# Pairing a minibinder with a Campylobacter receptor strand

The starting design is a 70-residue minibinder that lays its third strand alongside a strand of the target, a TonB-dependent receptor domain-containing protein from Campylobacter. All structures and effects described here come from a structural model and remain unverified predictions.

Target sequence: RKETRNGQTRDMFVNINRATHKGFEFSAGYFATKDLELGGNYSYIVVTNDKSDAKVYNLPKHKAFLYADYKITPKLSAYVSQEISSGKYVLSEKETRLAGFGVTNLKLTYKPIDSLSIEAGVSNLFDKNYEYDEGYPEEGRVFFSNIRYKF

Starting binder sequence: MAYAKQFKVGGTTIFILIYEQEDGELDLFIVAVDKENNKELISIMRQMADTDDPETRRRLFREIMRLIRR

Folding the sequences together gives this model.
Amino acid sequence: RKETRNGQTRDMFVNINRATHKGFEFSAGYFATKDLELGGNYSYIVVTNDKSDAKVYNLPKHKAFLYADYKITPKLSAYVSQEISSGKYVLSEKETRLAGFGVTNLKLTYKPIDSLSIEAGVSNLFDKNYEYDEGYPEEGRVFFSNIRYKF
Amino acid sequence: MAYAKQFKVGGTTIFILIYEQEDGELDLFIVAVDKENNKELISIMRQMADTDDPETRRRLFREIMRLIRR
């Protein structure tokens, strides 16, 4: 199967997985500057000529995860990510469809010394209502801060 | 050792958690959630605050970390 390699930019790395029997996954990272990393992954499920149904259940046809990691200073970095999923079909008592979604996460990390790490961030920044599995809503927006110290 | 405390400020629930890892690392967490959108996280945080059992606290701590680091 065709794979993508050797991007046209410096400090690029690419992880190309072989396609599955019914799809493929592509991952890449790109060091846009010495302080900025961009990357993510994407998976695509191709429904082949199957018998009566021809539908993929419990799997979204398109999934993507994108991130940016920026070193603001040698001790301070920012991270942003976006998780994106198309809708999917679910077969429980009857066929239903779960909606697609997009979720944004943010985090700042400050390490003033090797033994001290301070994080602050927001998961699900836009407070999206979404489910990976029918009937199990995922968490909404959460603000968090963490101070970690190792003696 | 662990300490967990919950506060409400307006419609926001604030949870403060101090947890010492088995390798000696000390973690302080401050988590703020909208009560309506984070029922599982709030429930787990309340369980964390209400238990004295170290094994239960360790399990609940891992679950909290799973829920907020997505």

Binder Leu26, Leu28, Ile30 and Ala32 form backbone hydrogen bonds with target Tyr149, Ile147, Ser145 and Phe143, respectively. The following binder loop reaches target Asp127 and Gly140, while the second helix rests against target Val142 and Phe144. Each trial edits the baseline, meaning the best design so far.

## The paired strand and its surroundings

Trial 1 makes F29L/I30Q/N38L. Binder Phe29 touches target Asn146, Ile30 pairs with target Ser145, and Asn38 hydrogen-bonds to target Gly140. The bottom line is much poorer predicted binding. The variant has no reliable placement, so its contacts cannot single out a cause.

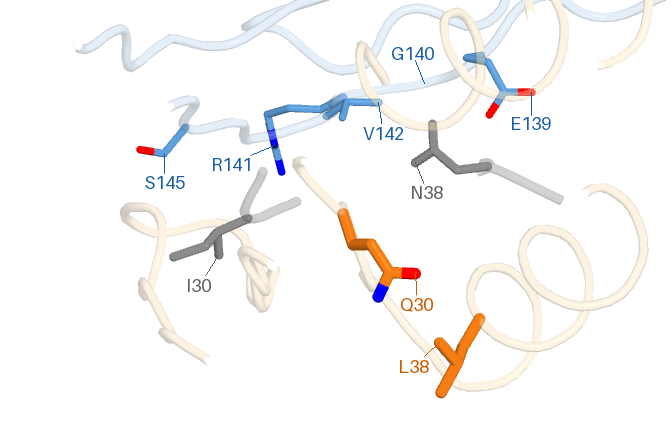
N38L and I30Q are overlaid on the earlier pose near target Gly140 and Ser145, with old side chains gray, new ones orange and target residues blue. In every panel, a dashed line is a polar contact in that particular model; a bond that most other predictions lack is treated as absent in the text.

Trial 2 makes D27L/L28Q/K39M. Binder Asp27 forms a salt bridge with target Arg148, Leu28 lies against target Ile147, and Lys39 grazes target Glu139. The predicted outcome is a greatly destabilized complex. No dependable arrangement emerges; losing the bridge or the nonpolar contact could contribute.

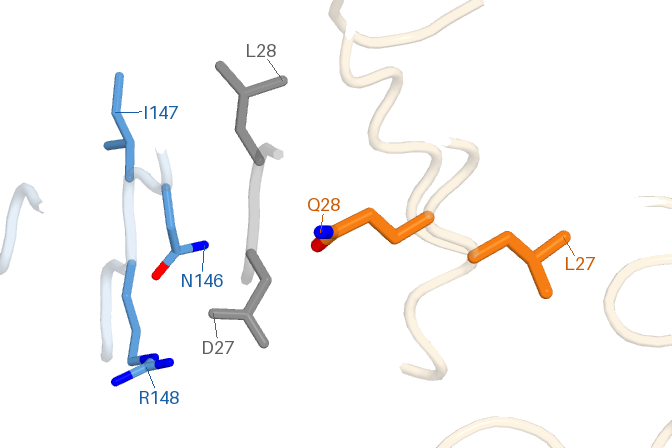
L28Q and D27L are overlaid on the earlier pose beside target Asn146, Ile147 and Arg148.

Trial 3 examines L26I/I68N/R69E. Binder Leu26 pairs with target Tyr149, Ile68 covers target Val142 and Phe144, and Arg69 has no steady partner. Modelled binding is sharply diminished. The binder's position becomes uncertain, perhaps partly because asparagine suits that nonpolar patch poorly.

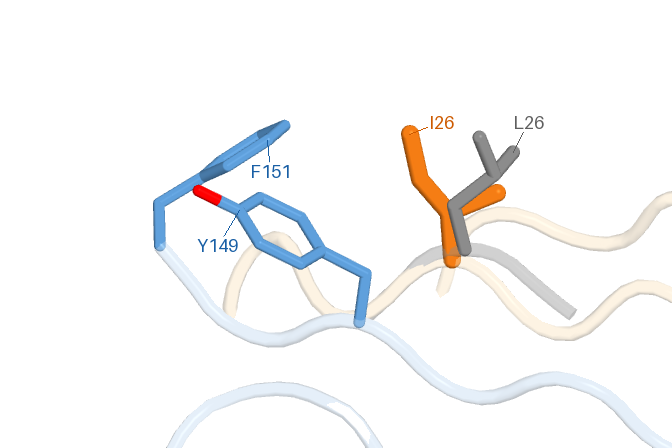
L26I is shown beside target Tyr149 and Phe151.

Trial 4 makes L28K alone, replacing the leucine against target Ile147. This yields a binder expected to grip far less firmly than the baseline, which is still the starting design. It finds no convincing fit, suggesting that a charge is poorly tolerated at this nonpolar contact.

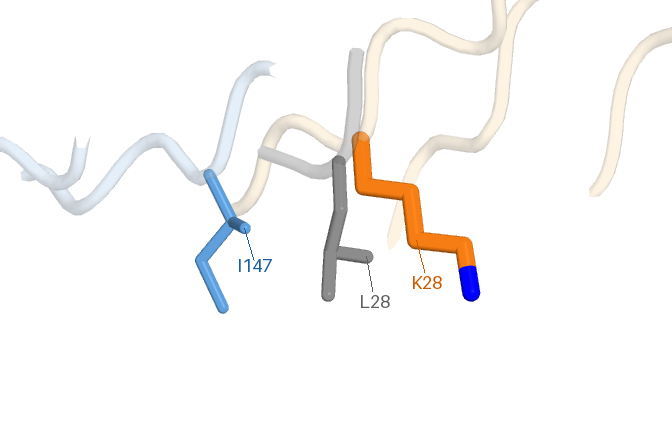
L28K is overlaid on the earlier pose next to target Ile147.

## The loop and helix contacts

Trial 5 makes D27N/N37K/L67R. Binder Asp27 bridges to target Arg148, Asn37 hydrogen-bonds to target Asp127 and Gly140, and Leu67 touches target Glu139. These edits are predicted to render the binder far more potent at binding, and they enter the baseline.

Binder Lys37 and Arg67 form salt bridges with target Asp127 and Glu139, respectively, and Lys37 also hydrogen-bonds to target Asn129. Binder Asn27 still touches target Arg148, while Arg70 gains a bridge to target Glu83. Matching positive side chains to acidic ones probably helps, although no edit is isolated.

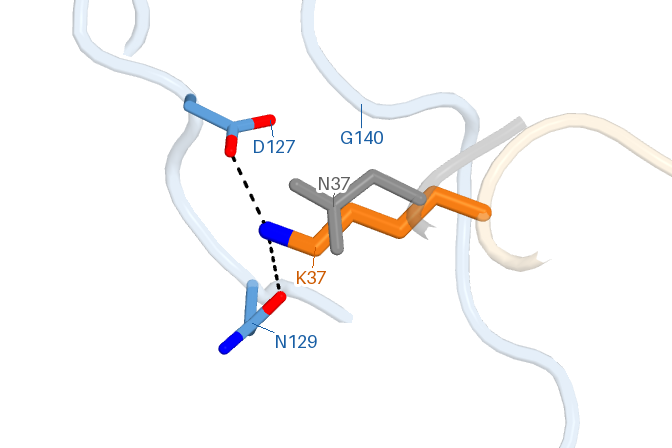
N37K is shown with target Asp127, Asn129 and Gly140.

Trial 6 makes A32G/L41Y/R70V. Binder Ala32 pairs with target Phe143, Leu41 touches target Glu139 and Val142, and Arg70 contacts target Glu83, Asn105 and Tyr132, among others. If you make these edits, predicted binding goes down. Binder Gly32 and Tyr41 keep the old contacts, but Val70 lies against target Tyr79 and Phe144, and Arg69 takes over the bridge to target Glu83. The rearranged tail or glycine's flexibility may be responsible.

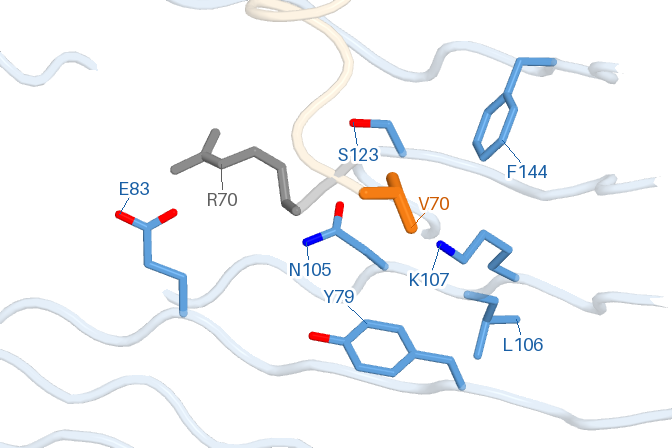
R70V is shown with target Tyr79, Glu83, Asn105, Lys107, Ser123 and Phe144.

## Around target Asn146

Trial 7 makes F29E, replacing the ring against target Asn146. The bottom line is essentially unaffected binding in the model, so the baseline stands. Binder Glu29 and Asn27 hydrogen-bond to target Asn146, while Glu25 loses its bridge to target Arg148. Gains and losses may cancel.

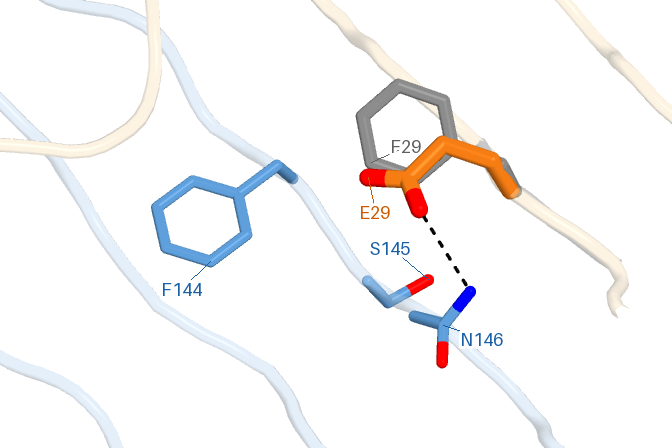
F29E is shown beside target Phe144, Ser145 and Asn146.

Trial 8 makes F29V at the same contact. The computed outcome is a more stable complex, and the edit is carried forward. Binder Val29 still touches target Asn146, now joined by binder Met65 and a hydrogen bond from Asn27, although the Glu25 bridge again disappears. Valine favors strands, and its smaller size may let the helix approach.

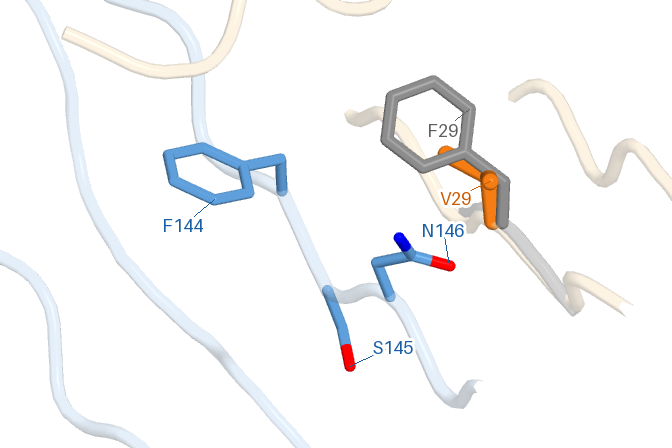
F29V is shown beside target Phe144, Ser145 and Asn146.

Trial 9 examines V29F/I68L/R69Q. Binder Val29 touches target Asn146, Ile68 covers target Val142 and Phe144, and Arg69 bridges to target Glu119. Predicted binding is diminished. Binder Leu68 keeps its partners and Gln69 hydrogen-bonds to target Glu119, but Met65 leaves target Asn146. This fits the idea that the restored ring crowds the helix, though the other edits may contribute.

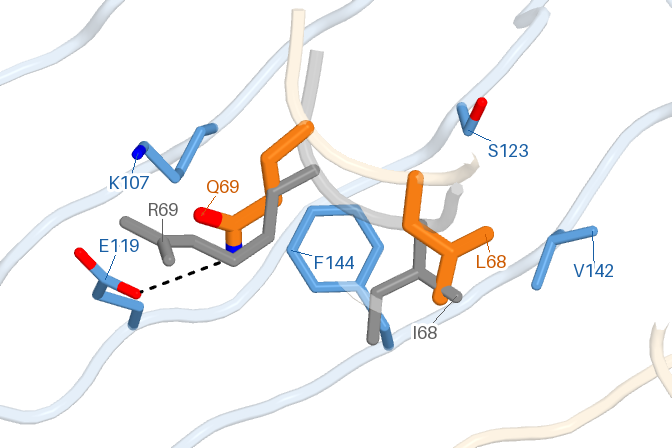
R69Q and I68L are shown with target Lys107, Glu119, Val142 and Phe144.

Trial 10 makes L28H/V29N/L41E. Binder Leu28 touches target Ile147, Val29 touches target Asn146, and Leu41 meets target Glu139 and Val142. This yields a binder predicted to grip much less firmly. It cannot be placed reliably, plausibly because polar groups replace nonpolar ones along the strand and helix together.

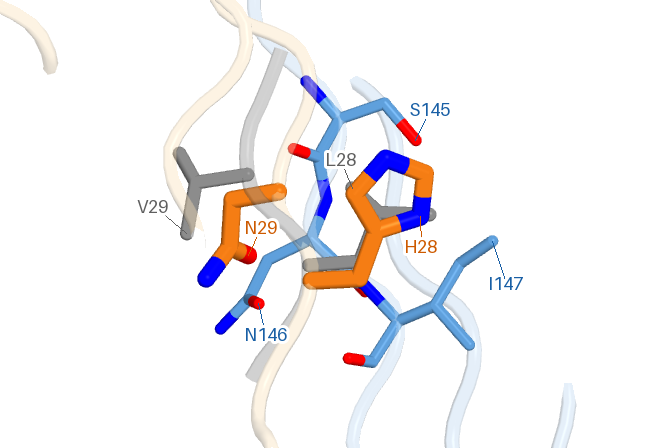
L28H and V29N are overlaid on the earlier pose near target Ser145, Asn146 and Ile147.

Trial 11 makes L28A/I30M/R67L. Binder Leu28 and Ile30 pair with target Ile147 and Ser145, and Arg67 bridges to target Glu139. The edits are expected to leave the binder about equally potent at binding, and are not kept. Backbone pairing survives, while the bridge and the side-chain contact with target Ile147 vanish. Binder position 28 may therefore need nonpolar character more than bulk, and the Arg67 bridge appears dispensable in this combination.

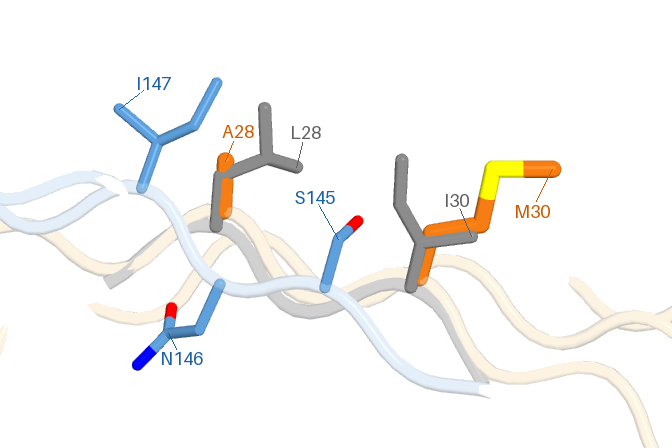
L28A and I30M are shown along target Ser145, Asn146 and Ile147.

## The tail and the charged flanks

Trial 12 makes L41R/M65H/R70S. Binder Leu41 touches target Glu139 and Val142, Met65 touches target Asn146, and Arg70 bridges to target Glu83. If you make these edits, computed binding drops steeply. No trustworthy placement remains; disturbed helix packing and the lost bridge are both possible causes.

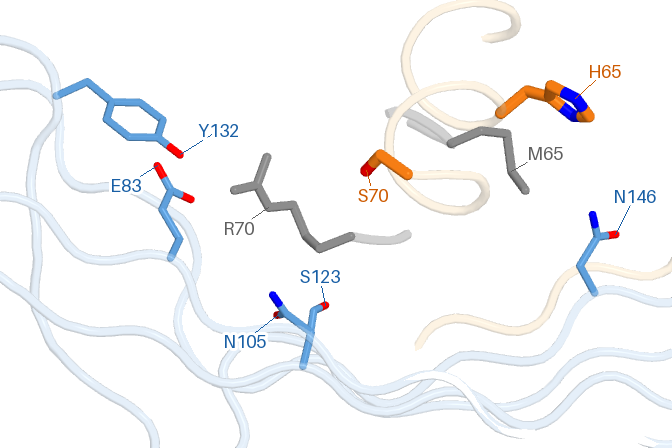
R70S and M65H are overlaid on the earlier pose near target Glu83, Asn105, Tyr132 and Asn146.

Trial 13 makes I30L/K37D/I68F. Binder Ile30 pairs with target Ser145, Lys37 bridges to target Asp127, and Ile68 covers target Val142 and Phe144. The bottom line is poorer predicted binding. Pairing persists, but binder Asp37 only grazes target Asn129, leaving binder Lys35 to take over the bridge, and Phe68 loses target Val142. Charge repulsion and an oversized ring are plausible reasons.

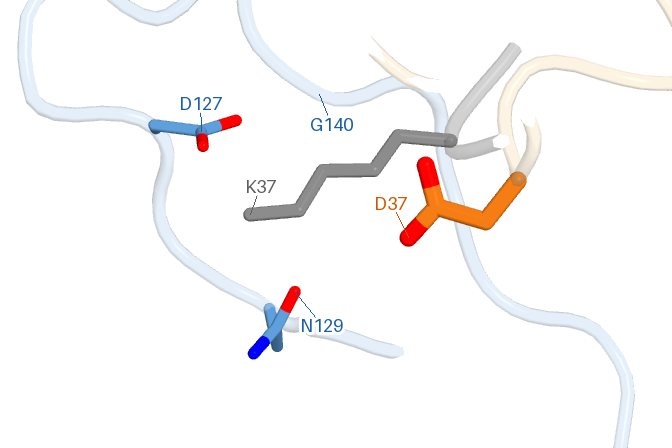
K37D is shown with target Asp127, Asn129 and Gly140.

Trial 14 makes R69Q alone. Binder Arg69 bridges to target Glu119 and touches target Phe144, but sits near the positive target Lys107. The predicted outcome is a complex of much the same stability, so the baseline stays. Binder Gln69 keeps both partners, hydrogen-bonding to target Glu119. Relief of repulsion may offset the lost bridge.

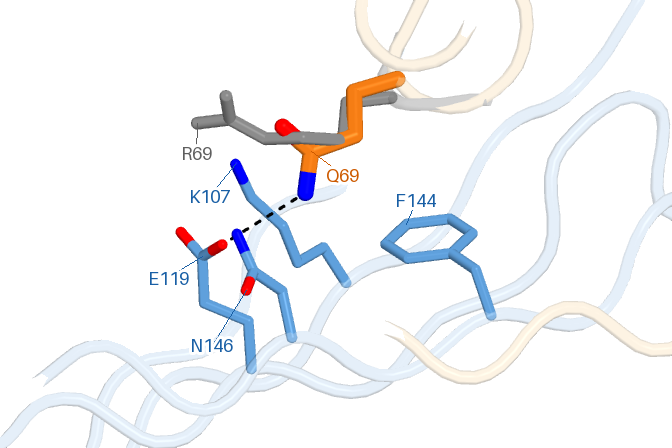
R69Q is shown with target Lys107, Glu119 and Phe144.

## The strand ends and the rim

Trial 15 examines D23Q/L26Y/V33M. Binder Asp23 bridges to target Lys150, Leu26 contacts target Tyr149 and Phe151, and Val33 touches target Val142. Modelled binding is essentially unaffected, and the edits are dropped. Binder Tyr26 and Met33 keep the old contacts. Binder Gln23 loses its partner, but new backbone pairing between Gly24 and target Phe151 may compensate.

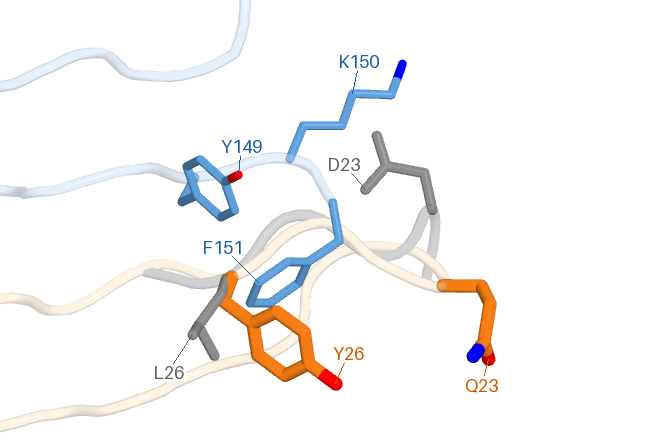
L26Y and D23Q are shown with target Tyr149, Lys150 and Phe151.

Trial 16 makes L26F/A32W/L41F. Binder Leu26 and Ala32 pair with target Tyr149 and Phe143, while Leu41 touches target Glu139 and Val142. This yields a binder expected to grip about as firmly, leaving the baseline unchanged. Those contacts persist and binder Trp32 leans on target Phe143, but Asn27 loses target Asn146 and Arg148. The added aromatic surface seems to bring no net benefit.

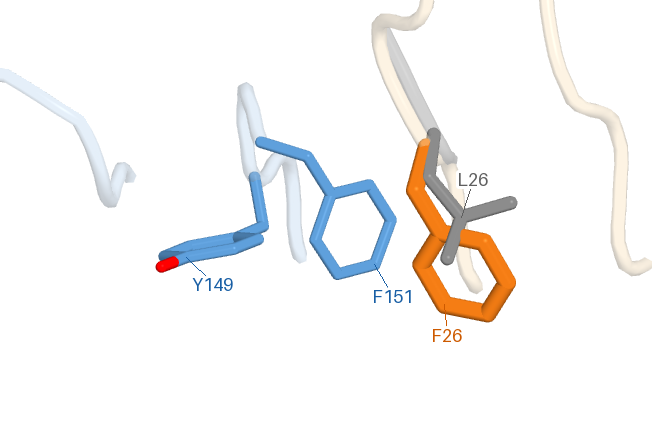
L26F is shown beside target Tyr149 and Phe151.

Trial 17 makes E40R/M48F/R69Q. Binder Glu40 and Met48, in the first helix, have no steady target contacts, while Arg69 bridges to target Glu119. The edits are predicted to render the binder more potent at binding, and they enter the baseline.

Binder Arg40 brushes the target loop from Tyr136 to Glu139, Phe48 has no steady partner, and Gln69 hydrogen-bonds to target Glu119. Because R69Q alone is neutral, the gain probably involves another edit. Attraction to the acidic loop or better packing within the binder could explain it, but the contacts do not decide.

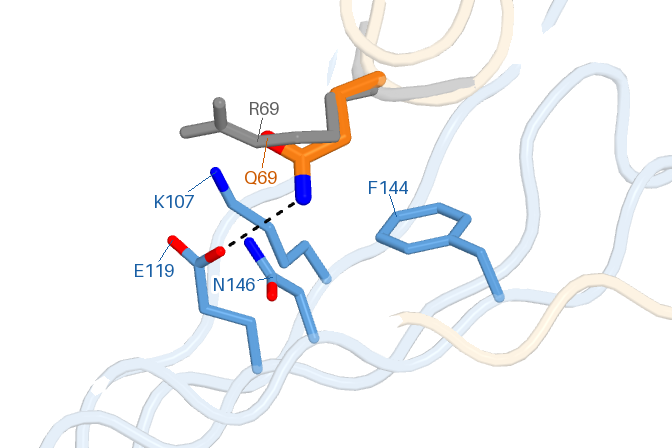
R69Q is shown with target Lys107, Glu119, Phe144 and Asn146.

Trial 18 makes D23S/V33M/K37R. Binder Asp23 and Lys37 bridge to target Lys150 and Asp127, and Val33 touches target Val142. If you make these edits, predicted binding stays roughly put, as does the baseline. Binder Ser23 only skims target Lys150, while Met33 keeps its contact and Arg37 preserves the bridge. Either positive residue appears to serve at position 37.

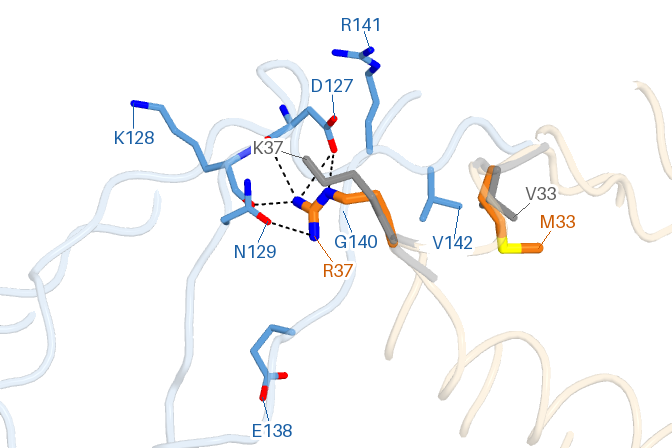
K37R and V33M are shown with target Asp127, Lys128, Asn129, Gly140 and Val142.

## The whole interface

The best design comes from trial 17 and carries D27N/F29V/N37K/E40R/M48F/L67R/R69Q. It is predicted to bind far better than the start, with a confidently modelled interface.

Final binder sequence: MAYAKQFKVGGTTIFILIYEQEDGELNLVIVAVDKEKNKRLISIMRQFADTDDPETRRRLFREIMRRIQR

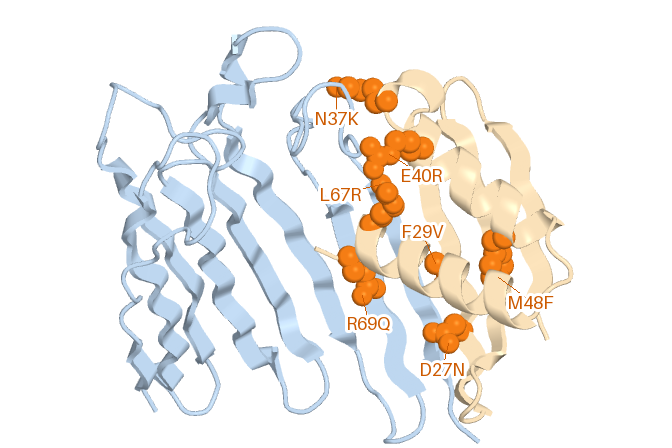
The final complex is shown with the target pale blue, the binder pale orange and side chains that differ from the start as orange spheres.

The predictions favor a binder whose positions 26, 28, 30 and 32 pair by their backbone with the target strand from Tyr149 to Phe143. Binder position 28 does best with a nonpolar side chain beside target Ile147, and position 29 with compact valine beside target Asn146. Nonpolar binder Leu41, Met65 and Ile68 complete the packing over target Val142, Phe144 and Asn146.

Around this center, the favored designs place lysine or arginine at binder position 37, facing target Asp127. Arginines at 40, 67 and 70 also seem to suit the acidic surroundings, though none is tested alone. The clearest thing to avoid is lysine at 28. Combinations that make the nonpolar packing positions polar, or that reverse the charge at 37, are also predicted to weaken binding.